Designing a minibinder against a putative addiction module antidote protein

A phenylalanine in a helix near the target's N-terminus marks this site, among other aromatic residues and many charged ones. The target is a putative addiction module antidote protein from Bdellovibrionales, possibly a single domain of it, and the binder is a helical protein of 78 residues. All structures and binding outcomes here are computational estimates, and none has been measured.

Target sequence: MAKGAEFKKYLSNKLLDPKFAAEYIVSAIEENDSDFLNQALGDVVKAHGIADLAEETGIARQAIYAMTSKKGNPTLQNINKILNAIGLEITIKAKKSAS

Starting binder: MSKEEKIKEIAKKIFEAAEKGDLSASEKKEKIIEIMEEYVEEGEFEEVLLYRIKEFKNSKEYMRFLGLFASVFEEFEQ

Each candidate makes one or more replacements in the running best and is compared with it. The starting binder holds that role first.

Candidate 1. Q: What do p.Arg64Lys and p.Phe73Leu, both in the binder's helix 4, do to binding? A: The prediction is essentially unchanged, so neither is kept. Lysine retains arginine's salt bridge to target Glu31, though with less packing, and leucine covers target Gly4 and Phe7 as phenylalanine does. Each replacement seems to preserve the chemistry its position needs.

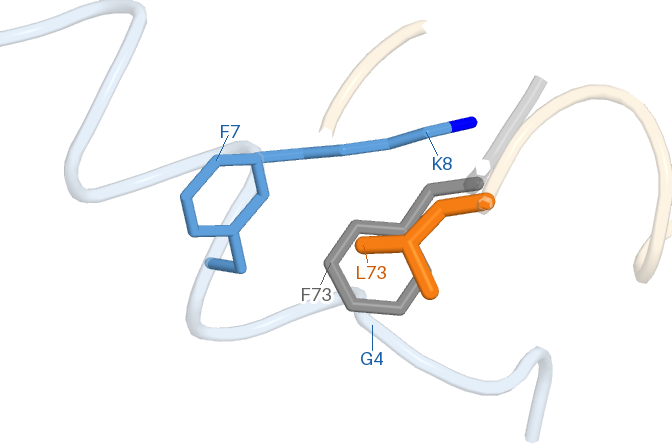
Replacement p.Phe73Leu beside target Gly4, Phe7 and Lys8, with the old side chain gray, the new one orange and target residues blue. Dashes in these pictures mark polar contacts in a single prediction; the text counts only contacts that most of the models share.

Candidate 2. Q: How does the binder fare with p.Leu66Val and p.Glu75Arg in helix 4? A: It is predicted to bind more weakly, and both are dropped. Leu66 ordinarily nestles among target Phe7, Leu11, Phe20 and Tyr24, while Glu75 pairs with target Lys70. The candidate yields no reliable bound structure, so one can only suspect that valine is too short or that arginine repels the lysine.

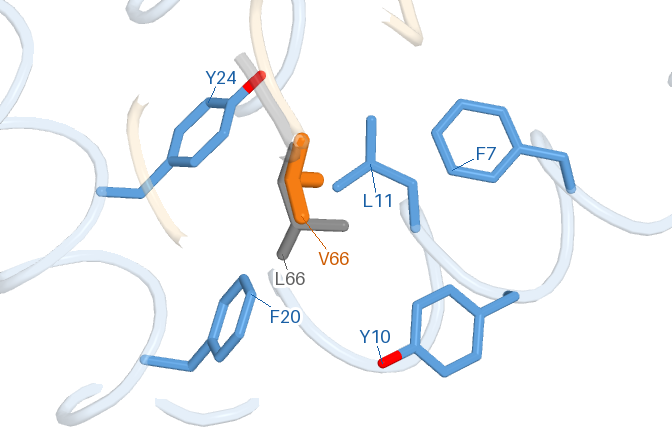
Replacement p.Leu66Val with target Phe7, Tyr10, Leu11, Phe20 and Tyr24.

Candidate 3. Q: What follows from p.Ser71Met alone, in helix 4? A: The predicted effect is positive, and this becomes the running best. Serine's hydrogen bond to target Gln39 gives way to methionine lying against target Asp35, Phe36 and Gln39. Binder Ala25, Ser26 and Glu42 also gain contacts. A long, flexible nonpolar side chain probably covers surface that serine cannot reach.

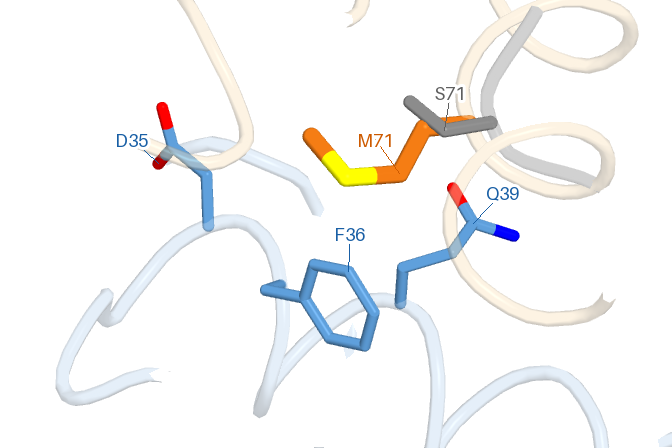
Replacement p.Ser71Met with target Asp35, Phe36 and Gln39.

Candidate 4. Q: Does p.Glu74Ser, one turn further along helix 4, make a difference? A: Predicted binding holds steady, and the running best stands. A salt bridge to target Lys46 is exchanged for a hydrogen bond to target Gln39. The two polar contacts appear to be worth about the same.

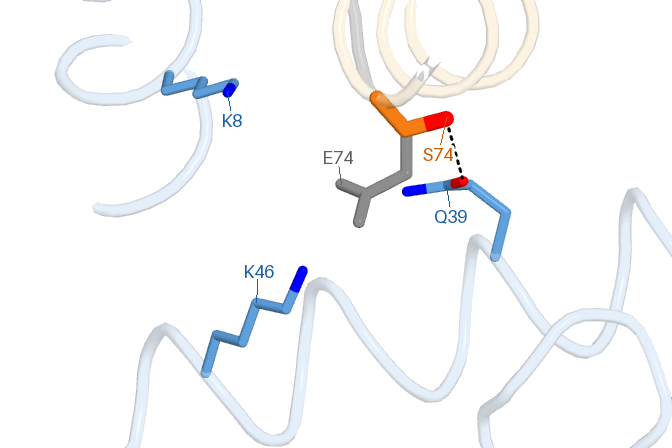
Replacement p.Glu74Ser with target Lys8, Gln39 and Lys46.

Candidate 5. Q: What comes of p.Leu50Phe in helix 3 together with p.Met63Leu in helix 4? A: This candidate is predicted to bind more tightly, and both replacements carry forward. Leu50 only grazes target Glu6, whereas the phenylalanine ring rests on target Glu6, Phe7 and Tyr10. Leu63 keeps methionine's contacts with target Phe20, Glu23, Tyr24 and Ser27. The ring's wider reach is a plausible explanation, but neither replacement is tested alone.

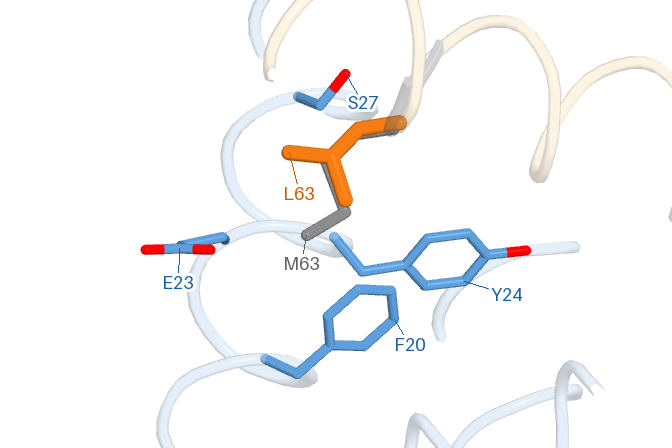
Replacement p.Met63Leu with target Phe20, Glu23, Tyr24 and Ser27.

Candidate 6. Q: What happens with p.Glu42Ile in a binder loop and p.Met71Ala in helix 4? A: The predicted effect is negative, so the pair is set aside. Isoleucine still touches target Lys3 but cannot form glutamate's salt bridge. Alanine gives up target Asp35 and Phe36 and hardly reaches Gln39. Either loss could matter, and the second fits the lesson of candidate 3.

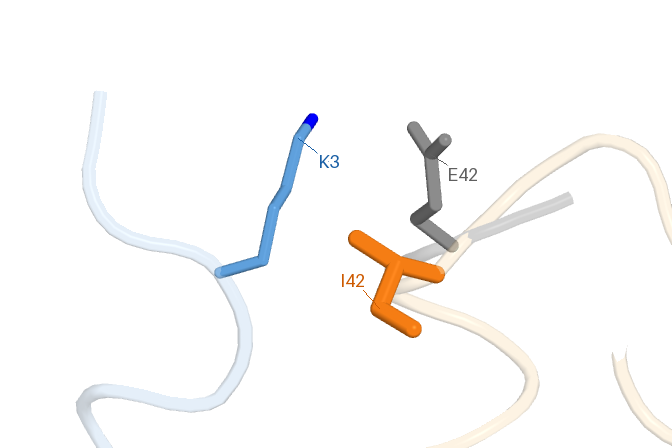
Replacement p.Glu42Ile with target Lys3.

Candidate 7. Q: How does helix 4 respond to p.Leu63Pro? A: The binder is predicted to bind more weakly, so leucine stays. Proline still meets target Phe20, Glu23 and Tyr24 but loses Ser27. It also lacks the backbone NH that helical hydrogen bonding uses, so local strain may add to the lost packing.

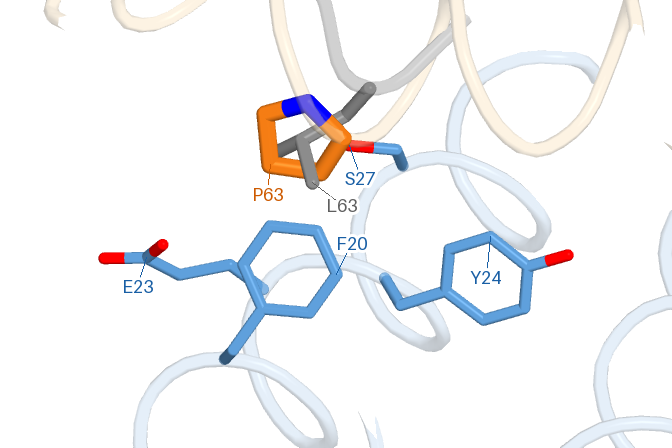
Replacement p.Leu63Pro with target Phe20, Glu23, Tyr24 and Ser27.

Candidate 8. Q: What is the effect of p.Glu46Thr in helix 3 with p.Arg64Lys in helix 4? A: It is negative in the prediction, and neither is adopted. Binder Glu46 hydrogen-bonds to the backbone of target Ala5, Glu6 and Phe7, probably capping the start of that helix. Threonine merely leans on Glu6. Lys64 also lacks the salt bridge to target Glu31 here. Since lysine is tolerated in candidate 1, the missing cap is the likelier cause.

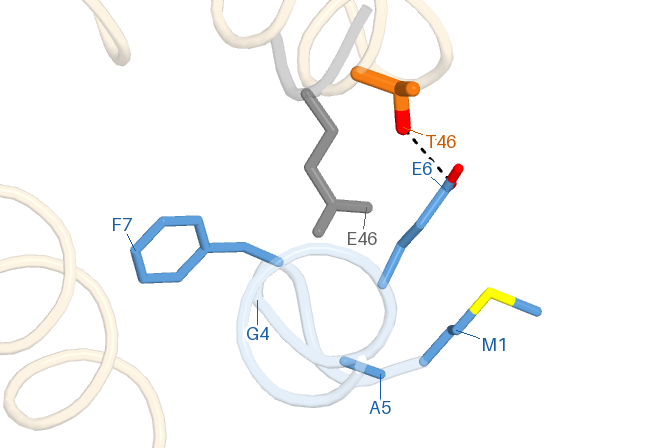
Replacement p.Glu46Thr with target Met1, Gly4, Ala5, Glu6 and Phe7.

Candidate 9. Q: Where do p.Ala25Pro in helix 2 and p.Glu47Ala in helix 3 take the design? A: It is predicted to bind more tightly and becomes the running best. Alanine at 25 touches target Phe36 and makes a backbone hydrogen bond to target Asp33. Proline gives up that bond but fits its ring against target Glu31, Asp33 and Phe36. Position 47 has no lasting target contact either way. The added packing may help, although an indirect effect from Ala47 remains possible.

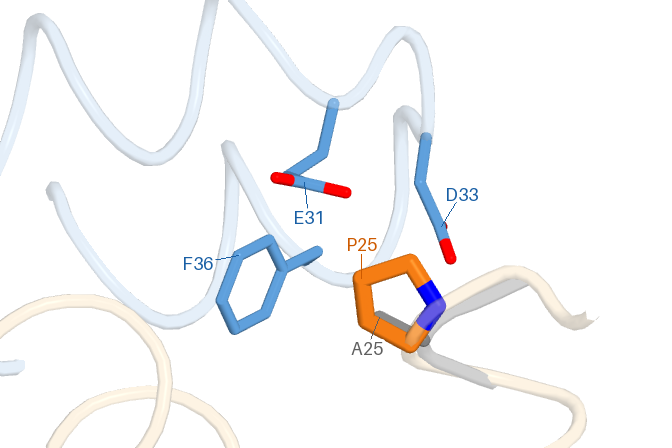
Replacement p.Ala25Pro with target Glu31, Asp33 and Phe36.

Candidate 10. Q: What about p.Phe50Leu in helix 3 alongside p.Ala70Glu in helix 4? A: The predicted effect is negative, and both are discarded. Leucine keeps the ring's partners, target Glu6, Phe7 and Tyr10. Binder Ala70 lightly brushes target Phe7, Leu11, Tyr24, Gln39 and Asp43. Glutamate there gains a salt bridge to target Lys8, but puts its charge near Leu11 and the acidic Asp43. That awkward setting, the smaller residue at 50, or both could be responsible.

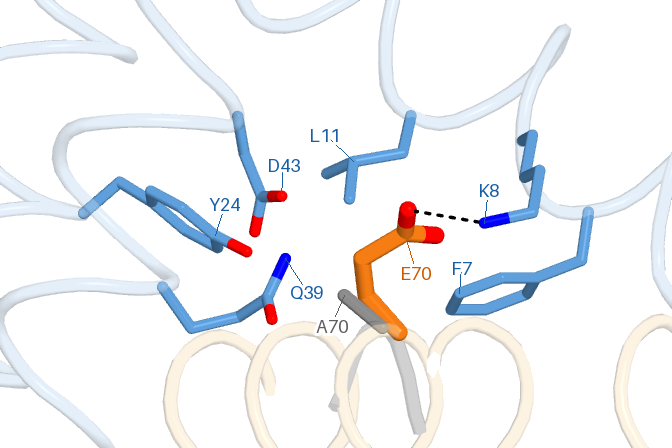
Replacement p.Ala70Glu with target Phe7, Lys8, Leu11, Tyr24, Gln39 and Asp43.

Candidate 11. Q: What does p.Ser26Thr do on its own in helix 2? A: The prediction shows no real change, and serine remains. Both residues hydrogen-bond to target Asp33 through backbone and side chain. Threonine keeps the hydroxyl, and its extra methyl group seems to add little.

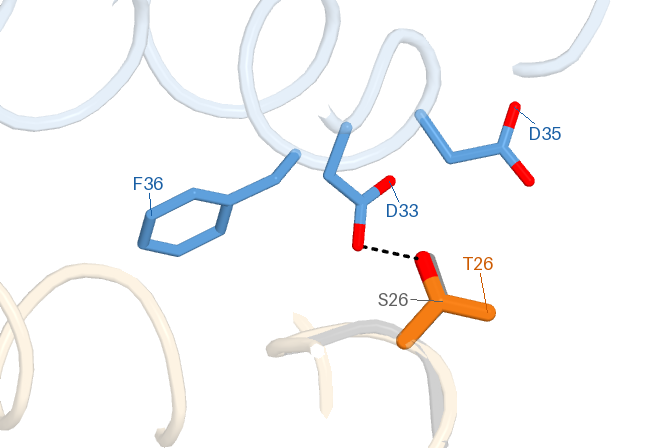
Replacement p.Ser26Thr with target Asp33, Asp35 and Phe36.

Candidate 12. Q: How do p.Glu42Asp in the loop and p.Leu66Tyr and p.Met71Trp in helix 4 act together? A: The candidate is predicted to bind far more weakly and is abandoned. Asp42 gains a salt bridge to target Lys3, Tyr66 extends to target Lys14 and Tyr24, and Trp71 adds target Asp35. However, binder Ile53 and Tyr62 lose contacts with target Tyr10, and binder Lys60 parts from target Glu30. The bulky rings may wedge the surfaces apart, so new local contacts need not mean a better fit.

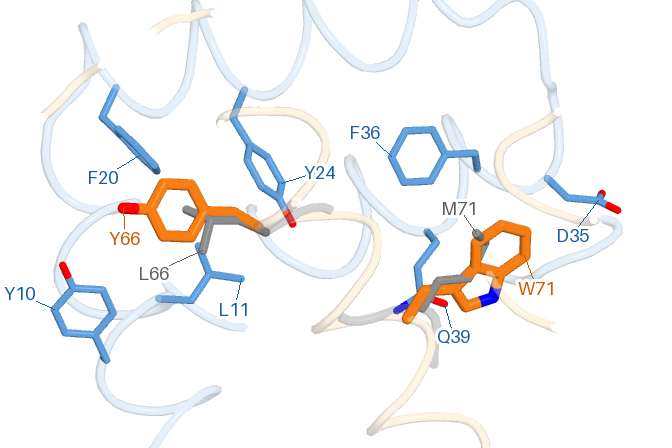
Replacements p.Leu66Tyr and p.Met71Trp with target Tyr10, Leu11, Phe20, Tyr24, Asp35, Phe36 and Gln39.

Candidate 13. Q: What results from p.Lys60Asp and p.Leu68Trp in helix 4? A: The predicted effect is strongly negative, leaving the running best in place. Aspartate removes lysine's salt bridge to target Glu30 and brings negative charge toward an acidic stretch. Tryptophan presses on target Phe36, which leucine scarcely meets, while binder Ser26 loses its backbone bond to target Asp33. Charge reversal and crowding are both plausible causes.

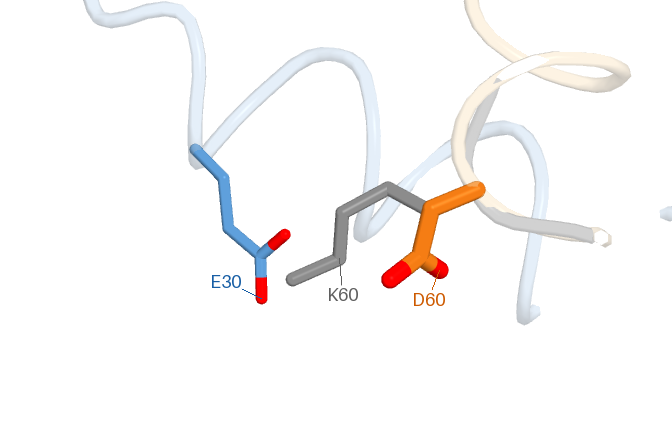
Replacement p.Lys60Asp with target Glu30.

Candidate 14. Q: What happens when p.Arg64Lys and p.Glu74Ser are combined in helix 4? A: Predicted binding is about level, so neither is retained. Lysine maintains the packing and salt bridge with target Glu31. Serine again trades the bridge to target Lys46 for a hydrogen bond to target Gln39. Both positions appear to allow some choice among polar residues.

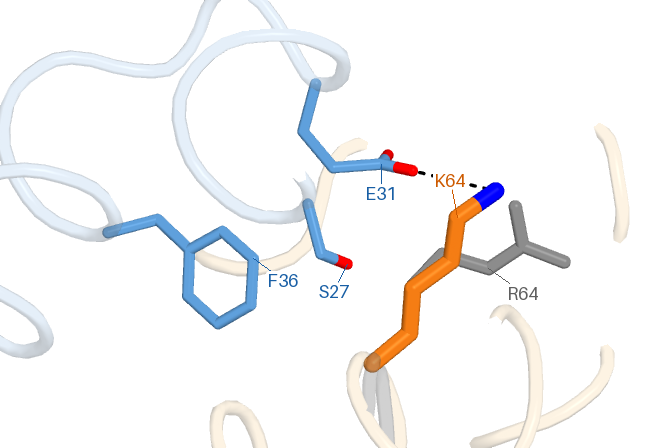
Replacement p.Arg64Lys with target Ser27, Glu31 and Phe36.

Candidate 15. Q: How does the design take p.Pro25Asp, p.Leu49Trp and p.Ala70Leu, in helices 2, 3 and 4? A: It is predicted to bind much more weakly, and all three are rejected. No trustworthy bound arrangement emerges, so the new contacts are unknown. Aspartate could be repelled by target Glu31 and Asp33, which proline touches. Binder Leu49 and Ala70 only skim target Phe7, yet may have no room to grow.

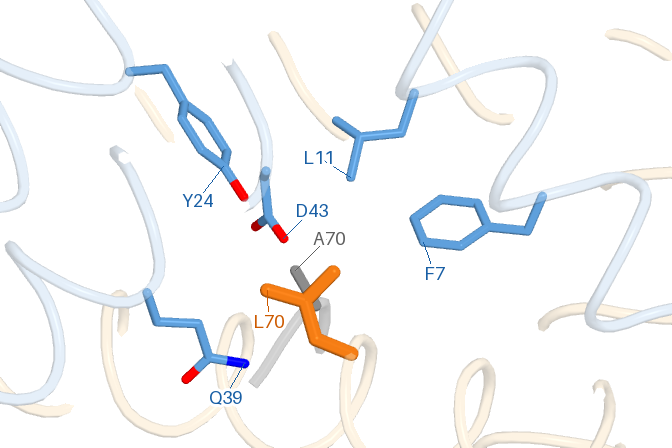
Replacement p.Ala70Leu with target Phe7, Leu11, Tyr24, Gln39 and Asp43.

Candidate 16. Q: What do p.Leu66Phe and p.Glu75Trp bring to helix 4? A: Their predicted effect is negative, and they go no further. Phenylalanine keeps leucine's partners and adds target Tyr24, but binder Tyr62 loses its hold on target Tyr10 and Phe20. Trp75 finds no stable partner, where glutamate just reaches target Lys70. As in candidate 12, a ring at 66 may displace its neighbour, though it is not tested alone.

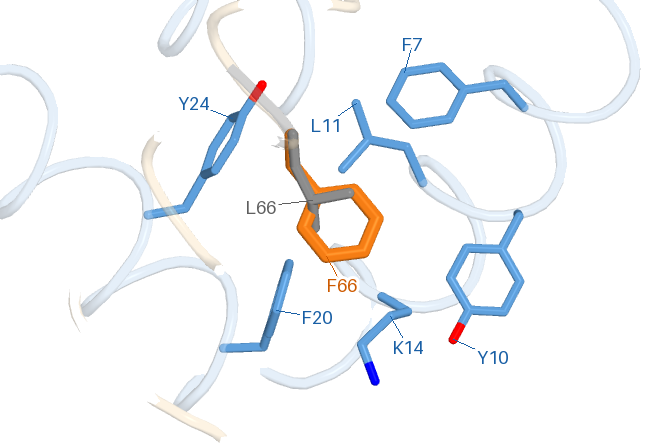
Replacement p.Leu66Phe with target Phe7, Tyr10, Leu11, Lys14, Phe20 and Tyr24.

Candidate 17. Q: How do p.Phe69Leu and p.Glu74Asp in helix 4 compare with the running best? A: The candidate is predicted to bind more weakly and is not kept. Leu69 still meets target Phe7. Asp74 retains the bridge to target Lys46, adds one to target Lys8 and hydrogen-bonds to target Gln39, but sits near the like charge of target Asp43. Binder Glu46 loses its bonds to the backbone of target Glu6 and Phe7. These mixed changes point to no single cause.

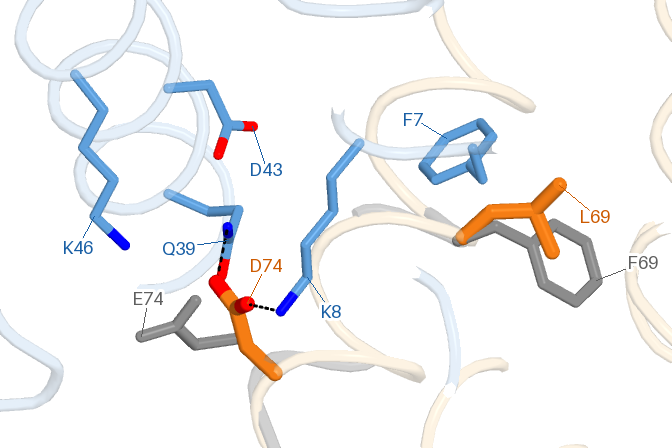
Replacements p.Glu74Asp and p.Phe69Leu with target Phe7, Lys8, Gln39, Asp43 and Lys46.

Candidate 18. Q: What does one added hydroxyl, p.Phe50Tyr in helix 3, do? A: The predicted effect is negative, so phenylalanine stays. Tyrosine fails to hold the contacts with target Glu6, Phe7 and Tyr10, and binder Glu46 and Ile53 both lose interactions with Phe7. The hydroxyl probably cannot be accommodated in this snug spot, forcing the ring away.

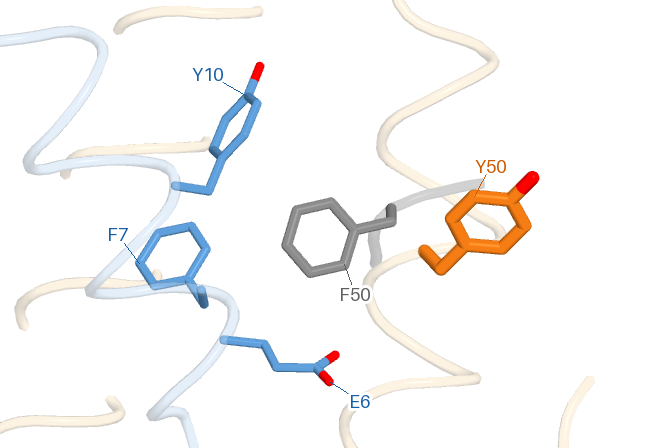
Replacement p.Phe50Tyr with target Glu6, Phe7 and Tyr10.

Candidate 19. Q: What is the outcome of p.Ser26Thr in helix 2, p.Gly43Asp in the loop and p.Glu74Ser in helix 4? A: The binder is predicted to bind more tightly, and all three are kept. Thr26 preserves the bonds to target Asp33, and Ser74 bonds to target Gln39 in place of bridging to target Lys46. Binder Asp43 grazes target Met1, where glycine has no steady partner, and binder Lys29 no longer sits near the like charge of target Lys70. The replacements at 26 and 74 each make little difference alone, so the gain may come from position 43 or from the combination. The contacts do not settle it.

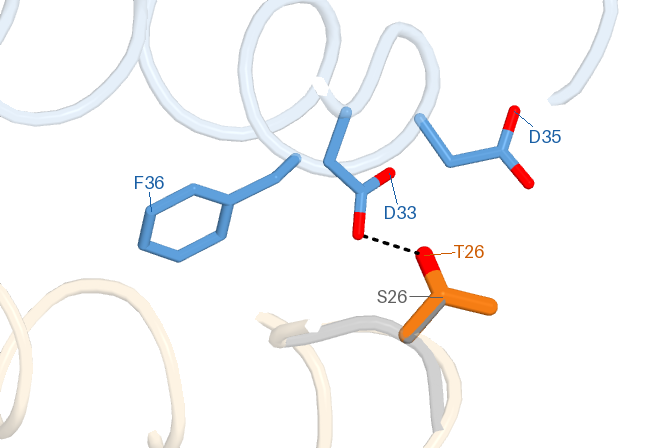
Replacement p.Ser26Thr with target Asp33, Asp35 and Phe36.

Candidate 19 is the overall best. It carries p.Ala25Pro, p.Ser26Thr, p.Gly43Asp, p.Glu47Ala, p.Leu50Phe, p.Met63Leu, p.Ser71Met and p.Glu74Ser. Its interface is modelled with confidence, and it is predicted to bind far more tightly than the starting binder.

Final binder: MSKEEKIKEIAKKIFEAAEKGDLSPTEKKEKIIEIMEEYVEEDEFEAVLFYRIKEFKNSKEYLRFLGLFAMVFSEFEQ

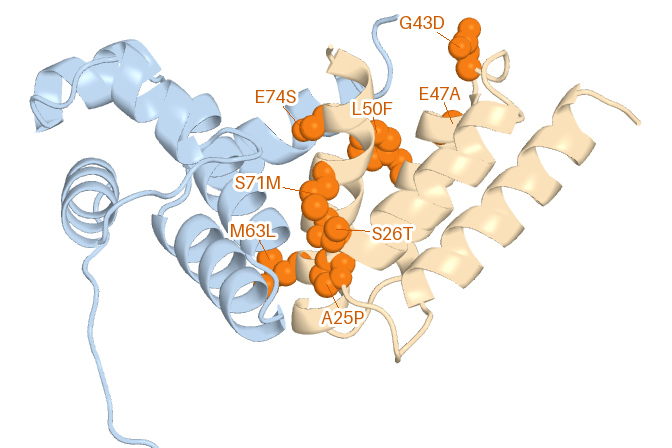
The whole final complex, with the target pale blue, the binder pale orange and the side chains that differ from the start as orange spheres.

So what does this target want? The predictions favor a closely fitted nonpolar face around target Phe7, made by binder Leu49, Phe50, Ile53, Leu66, Phe69 and Phe73, with Tyr62 and Leu63 extending it over target Phe20. Phenylalanine suits position 50, leucine suits 66, and alanine is the safest choice seen at 70. Near target Phe36, they favor methionine at 71 and the design with proline at 25.

Around this core, the favored designs have glutamate at 46 to meet the target's backbone, a small hydroxyl-bearing residue at 26 for target Asp33, and positive side chains at 60 and 64 for target Glu30 and Glu31. Position 74 accepts serine or glutamate.

The predictions argue against tyrosine at 50 and proline at 63. With less certainty, because these replacements come in groups, they also discourage valine or aromatic rings at 66, alanine or tryptophan at 71, tryptophan at 49 or 68, threonine at 46, larger residues at 70, and acidic residues at 25 or 60.